The most distinctive residue of this site is a lysine on a surface helix of the target, its positive charge set among greasy and polar neighbours. A binder here has to answer that charge and also cover the nonpolar surface beside it. The target is a bacterial trehalose 6-phosphate phosphatase, an enzyme that releases trehalose from its phosphorylated form; the binder is a minibinder of 75 residues. Structures and outcomes alike are computed, not measured: each effect comes from comparing the interface scores a structure prediction model gives to two designs.

Target sequence: MKETDNTAIVKRDASELPSAFKKRDEILQKLQGKQLAVFLDYDGCLSPIVNDPDKAVLSAEMKEVLQNLAAVCKVAVVSGRDRQNVQNLVQLENLYYAGSHGFDITGPAGMQAEPGGASEALIALDKAQVELNELLQHVQGAQVERKRYAIAVHYRNVAEEQVEQVKRVVDKVLHGHDALKKGLGKKVIELKPNLNWHKGKAVLWLMNELGLQVQQVVPLYIGDDITDEDAFATLQGVGIGVLVGEHDEQTAADYSLESVDEVREFLSNLTHIIQHN
Starting binder sequence: MRFRSNGKWSKEDFDIYMKALDDLEEANENGDDEEDEELEEELEELLEEFLEMVKRAGINEIFLKILERALRAFR

This is the structural model for those sequences.
Amino acid sequence: MKETDNTAIVKRDASELPSAFKKRDEILQKLQGKQLAVFLDYDGCLSPIVNDPDKAVLSAEMKEVLQNLAAVCKVAVVSGRDRQNVQNLVQLENLYYAGSHGFDITGPAGMQAEPGGASEALIALDKAQVELNELLQHVQGAQVERKRYAIAVHYRNVAEEQVEQVKRVVDKVLHGHDALKKGLGKKVIELKPNLNWHKGKAVLWLMNELGLQVQQVVPLYIGDDITDEDAFATLQGVGIGVLVGEHDEQTAADYSLESVDEVREFLSNLTHIIQHN
Amino acid sequence: MRFRSNGKWSKEDFDIYMKALDDLEEANENGDDEEDEELEEELEELLEEFLEMVKRAGINEIFLKILERALRAFR
């Protein structure tokens, strides 16, 4: 029986969100007497979206702001990018990095972690990689790229008449591995962990790993697209969600910012707020 | 369920929390199909016992609120 209740997630148009700058006092009230933990998407939030992902570099100004914020609270970058890739783009040692949709986590002092179920997926990926290399070795142009928590089978350069063969091989390999599921992209098929995982769960997992499960902490998440909506929904009513820009769907975020420049200014303001607590 | 000496949940206990949240989210997405009402009652009872254990363990209120929200949506 489904009923309307007052704990249901509420979504609205991005244009209805109040500016995080204009609601500064409200945000400060939510932080009163509590610690802050900041969770940040990279693309579209810390760096503008660009056509070449390797050129999505962090500005010197944003890097300084992140460094200062991380000196006064926990700061994590939560990204769909491979963890090493996003860590190399940011290059700050006192941040936490959750790459590959949260499966690959590092932090200061050599901290490393992965969520439950990741180990089974790694074993399956190791086996699937061998199978794919063997089954695709004679398909000209097929490229099997192993990432830490995924395999990308690129078929952009495969002859049109063999593309269906590549797809069938991937499906056959996937059928033999319950721990893996299919992901699709432009001229690429991914094999990735068969886990119901999203950025909201990554936030909760990180809070536990950082020892914040037994403290008075306000999590604050900044993101710009649909994949960040899971984090906004998870945190609604219990944390702070900030949407950068707009997307075509409704949002569970609480506040808005308009651009990467506004994110930089907002994070700088957060540092000053924490220092005057 | 037990706290570690450093104040973190054990990996086993946190995995149980995350699994319960996963199961509730999946059940809520699939709707109120009538395939097994008895199983749903058993799941609800198990999750309420788990919730009471989590409350006794003294966790961050946010984790408790998120689980309670998911359980209420399921019911």

The lysine is target Lys201. In the starting design, binder Asp22 and Glu25 form salt bridges with it, and Met18 lies against it. Binder Phe14 meets target Trp205 and Asn208. Further along, binder Ile62, Phe63 and Ile66 cover target Leu204, Met207, Pro219 and Val238, while binder Arg69 reaches the backbone of target Ala233, Thr234 and Gln236. Each mutant below is built on the running best, which at first is this design.

Trp9Met with Asn60Gln

Both mutations fall in binder loops. Trp9 rests on target Gln213. Asn60 also touches Gln213, shares a backbone-to-backbone hydrogen bond with it, and uses its side chain to bond the backbone of Leu212 and Gln215.

The mutant scores above the running best and replaces it. The pose shifts: Met9 now packs on target Asn208 and bonds it through its own backbone, while the Gln60 side chain bonds the backbone of Met207. Binder Lys8 and Phe63 also reach Asn208, though Glu25 loses its salt bridge with Lys201. Glutamine probably serves because it keeps an amide for hydrogen bonding, but the two mutations cannot be credited separately.

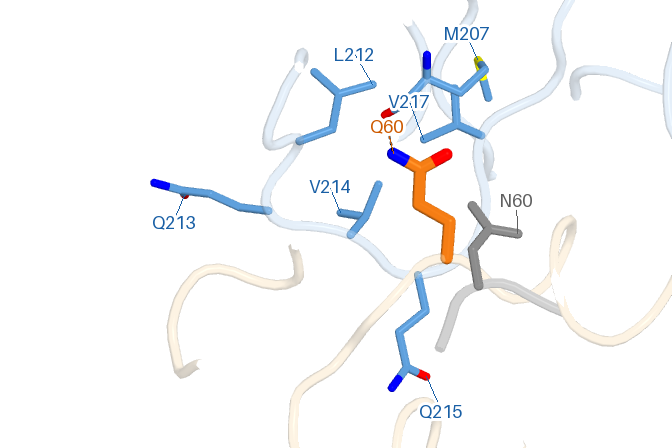
Asn60Gln, with the old side chain in gray, the new one in orange and target residues including Met207, Leu212, Gln213 and Gln215 in blue. Here and below, any dashes link polar atoms that lie close in one sampled model; the text follows the consensus of the predictions, so the two can differ.

Lys8Arg with Gln60Pro

Lys8, in a loop, packs on target Asn208 and forms a salt bridge with Glu209. Gln60 holds the backbone of Met207.

This mutant is less likely to bind, by the model, and the running best stays. Arg8 keeps both of lysine's contacts and adds a hydrogen bond to the backbone of Glu209. Pro60 only packs on Gln213. A plausible reason is that proline's side chain has no polar group to replace glutamine's hydrogen bond.

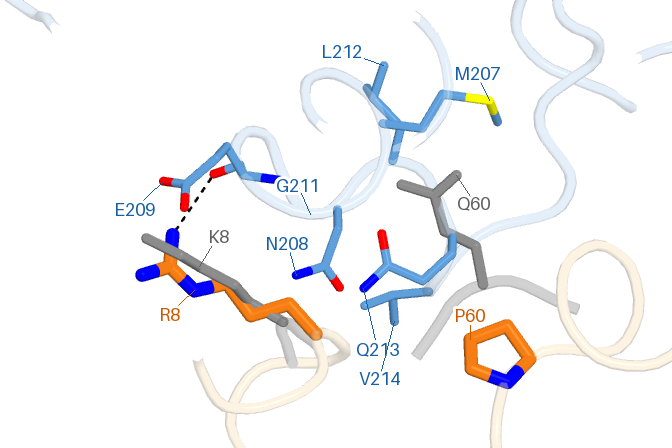
Lys8Arg and Gln60Pro, near target Met207, Asn208, Glu209 and Gln213.

Lys11Asp with Ile66Val

Lys11, on the first helix, has only a glancing contact with target Gly116. Ile66, on the third, covers Leu204 and Val238.

Together the mutations are predicted to be strongly damaging, so the running best is kept. Asp11 has no lasting contact. Val66 stays on Leu204 but exchanges Val238 for Thr234. Elsewhere Glu25 regains its salt bridge with Lys201, but Met18 leaves Leu204, and both the Asp22 bond to Asn196 and the Gln60 bond to Met207 disappear. Valine's smaller side chain may cover this greasy patch less fully; the share due to Lys11Asp is unknown.

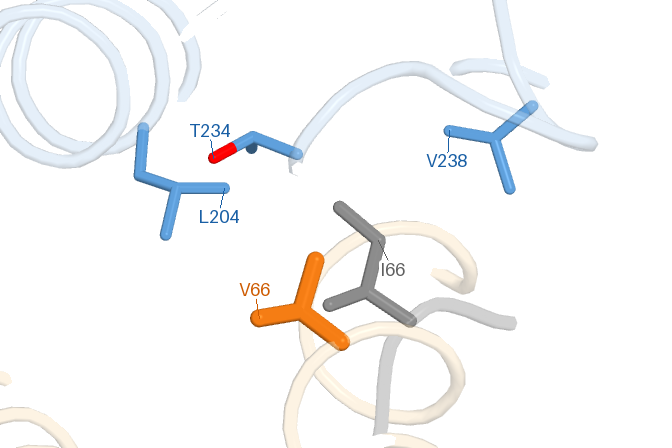
Ile66Val, beside target Leu204, Thr234 and Val238.

Gly58Ala with Glu61Asn

Gly58, in a loop, grazes target Gln215. Glu61 opens the third helix with a backbone-to-backbone hydrogen bond to Gln215, plus a hydrogen bond and packing on Gln216.

Predicted affinity falls, and the running best is unchanged. Ala58 has no steady contact, and Asn61 packs on Gln213 instead of holding its former partners. Gln60 moves onto Gln215, losing its bond to Met207, and Met9 leaves Asn208. Asparagine is shorter than glutamate and uncharged, which may explain part of the loss.

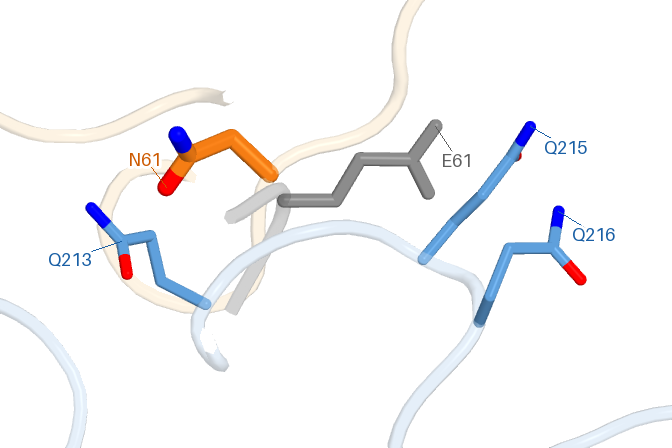
Glu61Asn, with target Gln213, Gln215 and Gln216.

Glu61Gln with Ile66Phe

Glu61 again starts out bonded to target Gln215 and Gln216, and Ile66 lies over Leu204 and Val238.

The mutant scores far below the running best, which therefore stands. The model does not settle on a dependable placement, so no new contacts can be read. The bulk of phenylalanine may fit poorly where isoleucine sat, but the glutamine arrives with it, and the two effects cannot be separated.

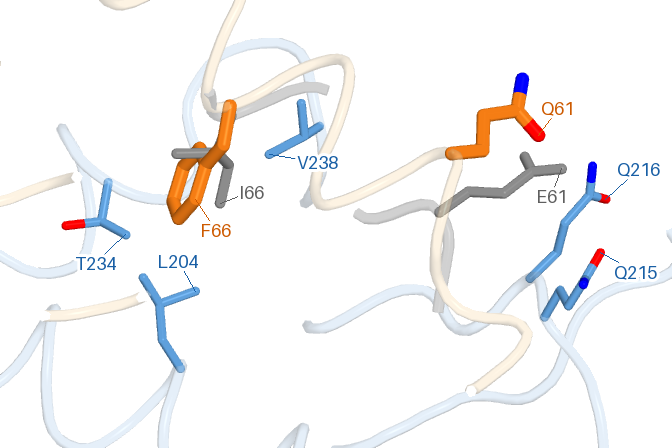
Ile66Phe and Glu61Gln, laid onto the earlier design's pose, near target Leu204, Gln215, Gln216 and Val238.

Lys55Asp with Arg69Ala

Lys55, on the second helix, just brushes target Gln215. Arg69, on the third, packs on Ile9 and bonds the backbone of Ala233, Thr234 and Gln236.

A large drop in predicted affinity follows, and the running best remains. The pose shifts; Asp55 touches nothing steadily and Ala69 rests on Thr7. Glu25 gains hydrogen bonds to Asn196 and His198, yet Asp22 loses Asn196, Gln60 loses Met207 and Ile62 leaves Pro219. Alanine cannot supply arginine's hydrogen bonds, a likely contributor to the loss.

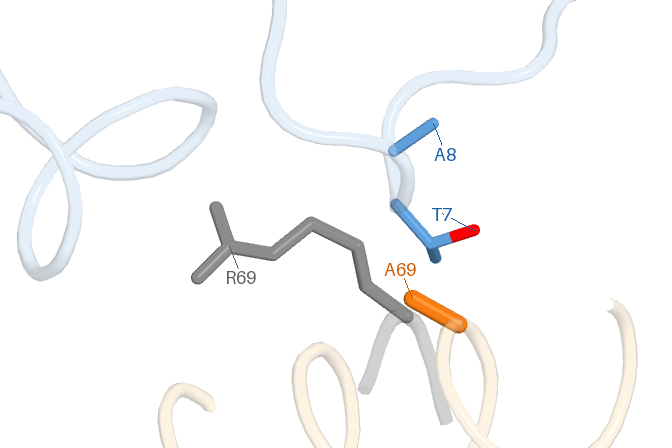
Arg69Ala, with the old binder laid onto the new pose, beside target Thr7 and Ala8.

Arg72Phe with Ala73Val

These neighbours sit near the end of the third helix. Arg72 skims target Asn6 and Thr7; Ala73 skims Thr7 and Ala8.

The change is tolerated, by the model's reckoning: the score is about level, and the running best is retained. Phe72 packs on Thr7 and Val73 on Ala8, but Gln60 loses its hydrogen bond to Met207. Perhaps the added nonpolar contact and the lost bond roughly cancel.

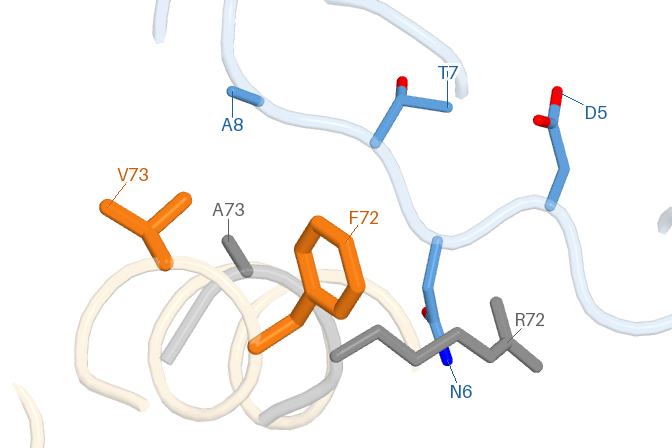
Arg72Phe and Ala73Val, against target Asp5, Asn6, Thr7 and Ala8.

Asp22His with Arg69Ala

Asp22, on the first helix, bonds target Asn196 and forms a salt bridge with Lys201. Arg69 holds its three backbone partners and Ile9.

This pair is predicted to be severely damaging, and the running best stays in place. No reliable pose emerges from which to read contacts. Histidine lacks aspartate's negative charge, so it should answer Lys201 less well, while alanine again removes arginine's polar reach. Which loss matters more is not resolved.

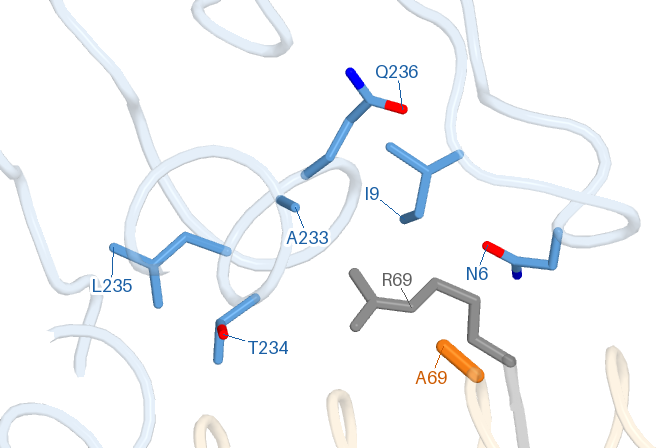
Arg69Ala, laid onto the earlier design's pose, near target Ile9, Ala233, Thr234 and Gln236.

Met9Thr with Gln60Val

Met9 packs on target Asn208 and bonds it through its backbone; the Gln60 side chain bonds the backbone of Met207.

By the model, the mutant is much less likely to bind, and the running best holds. Its placement is too uncertain to reveal new contacts. Valine's side chain cannot form hydrogen bonds, a probable handicap at position 60, though Met9Thr may contribute too.

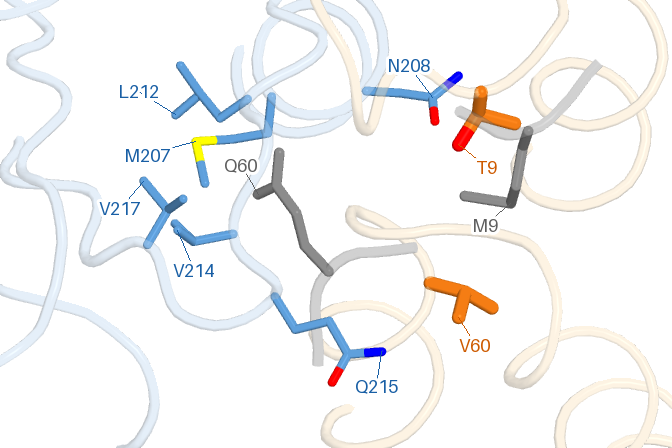
Gln60Val and Met9Thr, laid onto the earlier design's pose, around target Met207, Asn208 and Gln215.

Met18Gln with Ala73Asn

Met18, on the first helix, packs on target Lys201 and Leu204. Ala73 lightly meets Thr7 and Ala8.

The result scores below the running best, which is carried forward. Gln18 keeps Lys201 but loses Leu204, while Asn73 gains a hydrogen bond to Thr7. The new bond evidently does not make up the difference; a polar glutamine is probably a poorer partner for the greasy leucine.

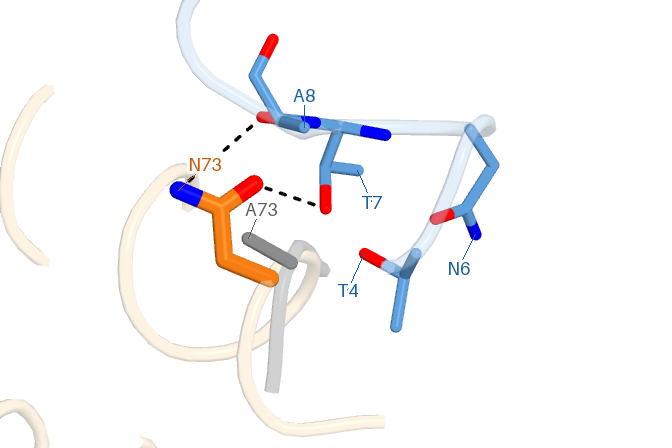
Ala73Asn, with target Thr4, Asn6, Thr7 and Ala8.

Lys11Tyr with Glu61Tyr

Lys11 grazes target Gly116, while Glu61 bonds Gln215 and Gln216.

The model finds the pair damaging, and the running best persists. Tyr11 gains packing on Trp205, one aromatic ring meeting another. Tyr61 still packs on Gln216, but both of glutamate's hydrogen-bonding links are gone. That loss may outweigh the aromatic gain.

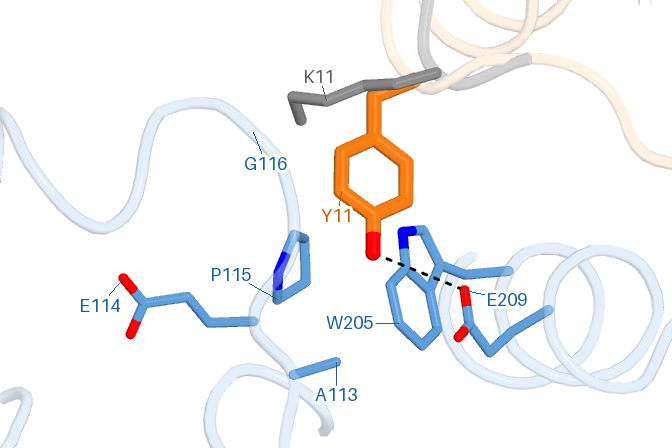
Lys11Tyr, beside target Pro115, Gly116, Trp205 and Glu209.

Met18Leu with Arg72Asn

Met18 covers target Lys201 and Leu204; Arg72 barely reaches Asn6 and Thr7.

Here the mutations are predicted to be advantageous, and the mutant becomes the running best. Leu18 packs on Trp197 and Lys201, while Asn72 makes only slight contact with Asp5. Binder Lys65 leaves Val238. Leucine remains nonpolar and can pack against the tryptophan, which may help, although the contribution of Arg72Asn is not isolated.

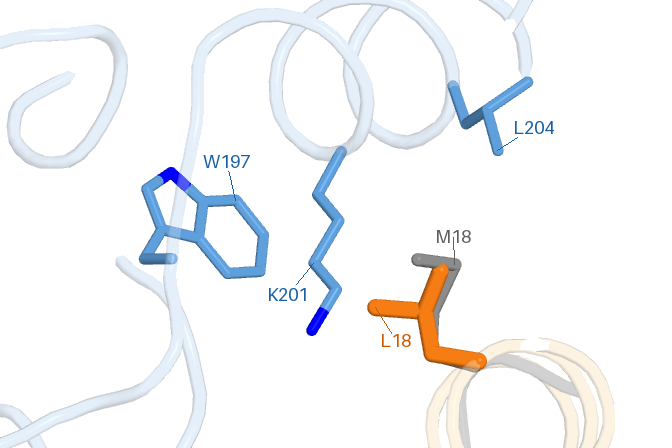
Met18Leu, with target Trp197, Lys201 and Leu204.

Lys8Arg with Ile62Val

Lys8 packs on target Asn208 and Glu209 and forms a salt bridge with the latter. Ile62, on the third helix, covers Pro219 and Val238.

Predicted affinity falls, so the running best does not change. Yet Arg8 and Val62 keep all these contacts, and Lys65 returns to Val238. The listed contacts do not explain the decline; valine's smaller nonpolar surface is one possibility.

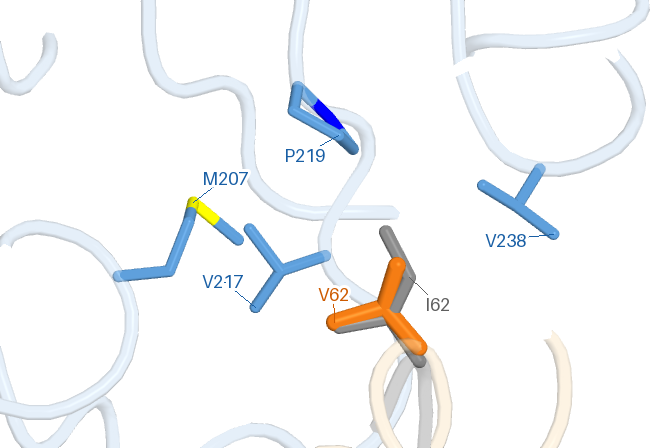
Ile62Val, near target Met207, Val217, Pro219 and Val238.

Leu39Glu with Glu61Gln

Leu39, on the second helix, has no steady target contact. Glu61 has its usual bonds to target Gln215 and Gln216.

The mutant is less likely to bind, by the model, leaving the running best as it was. Glu39 still touches nothing, and Gln61 merely grazes its old partners. Backbone hydrogen bonds from binder Val54 and Ile59 to Gln215 vanish, despite new packing by Lys65, Ile66 and Arg69. Losing glutamate's charge may weaken this anchor, but Leu39Glu could also act within the binder.

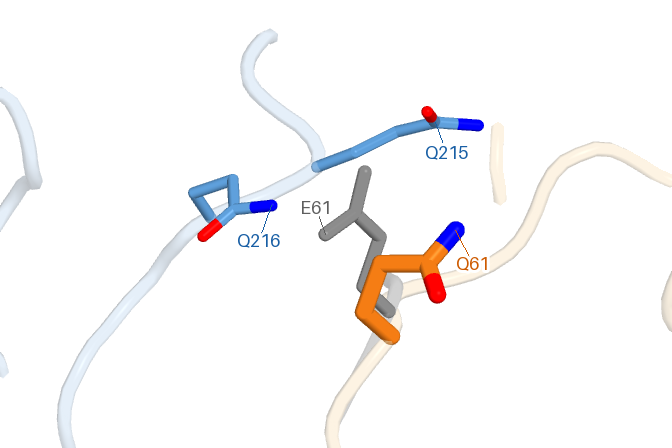
Glu61Gln, with target Gln215 and Gln216.

Glu61Gln with Ile62Val

The neighbours Glu61 and Ile62 hold target Gln215 and Gln216, and Pro219 and Val238, respectively.

This combination scores far below the running best, which is kept. Val62 retains its contacts, but Gln61 has none that last. The Val54 and Ile59 bonds to Gln215 are lost again, as is Gln60 packing on Val217; Lys65 regains Val238. Glutamine's lack of charge is a plausible factor, without excluding a cost from the smaller valine.

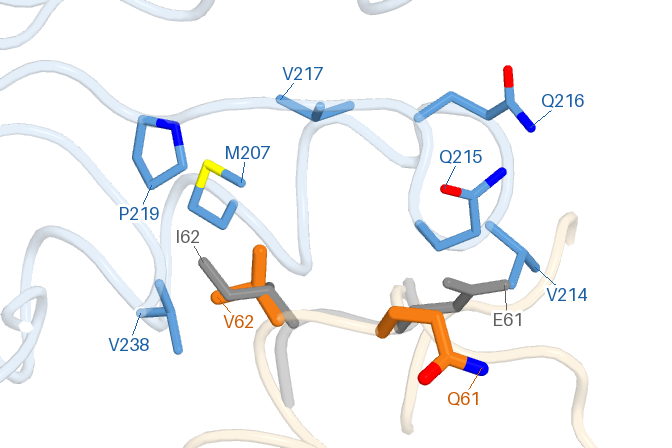
Ile62Val and Glu61Gln, around target Gln215, Gln216, Pro219 and Val238.

Lys11Gly with Glu44Ala

Lys11 lightly touches target Pro115 and Gly116. Glu44, on the second helix, has no steady contact with the target.

The pair is predicted to be damaging, and the running best stands. Neither new residue makes a lasting contact. Ile62 gains Met207 and Lys65 gains Val238, but Val54, Ile59 and Glu61 all lose their backbone bonds to Gln215. Glycine's flexibility may disturb the helix, though the contacts cannot assign the effect to either mutation.

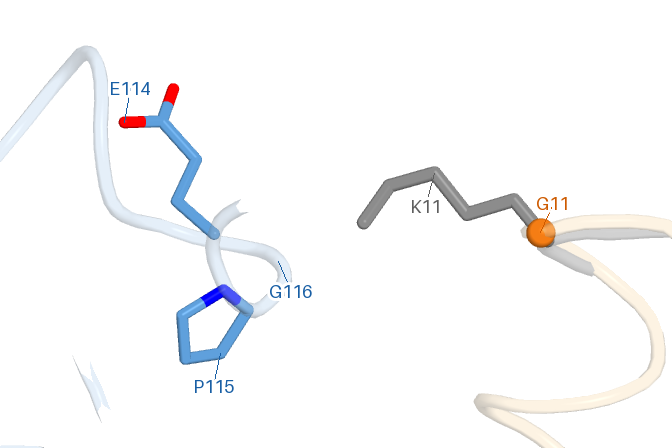
Lys11Gly, near target Glu114, Pro115 and Gly116.

The final design

The overall best is the mutant that brought in Met18Leu and Arg72Asn, on top of Trp9Met and Asn60Gln. It scores far above the starting design, and its modelled interface is confident.

Final binder sequence: MRFRSNGKMSKEDFDIYLKALDDLEEANENGDDEEDEELEEELEELLEEFLEMVKRAGIQEIFLKILERALNAFR

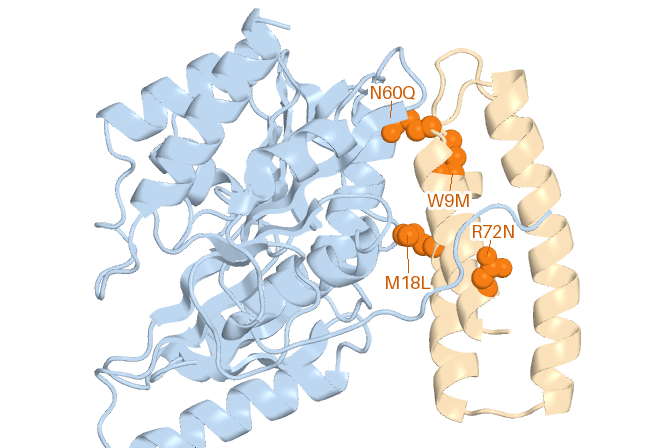
The whole final complex, with the target in pale blue, the binder in pale orange and the side chains that differ from the start as orange spheres.

What this target wants from a binder

The predictions favor a negative charge facing target Lys201, supplied by binder Asp22, with a nonpolar side chain at position 18 beside it. Leucine is in the best design there; glutamine came with a worse score.

At position 60 they favor glutamine, whose side chain can hold the backbone of Met207; proline and valine both appeared in poorer mutants. Glutamate suits position 61, against Gln215 and Gln216. Asparagine, tyrosine and, repeatedly, glutamine accompanied losses there, though always with a second mutation.

Positions 62 and 66 call for nonpolar side chains of isoleucine's size: valine at either, or phenylalanine at 66, came with declines. Arg69 looks worth keeping for its bonds to the backbone of Ala233, Thr234 and Gln236, since both mutants with alanine there fell sharply. Lys8 pairs with Glu209, and arginine brought no visible benefit.

Position 72 seems more permissive. Position 11 is less clear: its contacts are slight, yet every mutant changing it scored worse. One point to watch is binder Lys65, which lies near target Lys34 with the same charge; adding more positive charge there is best avoided.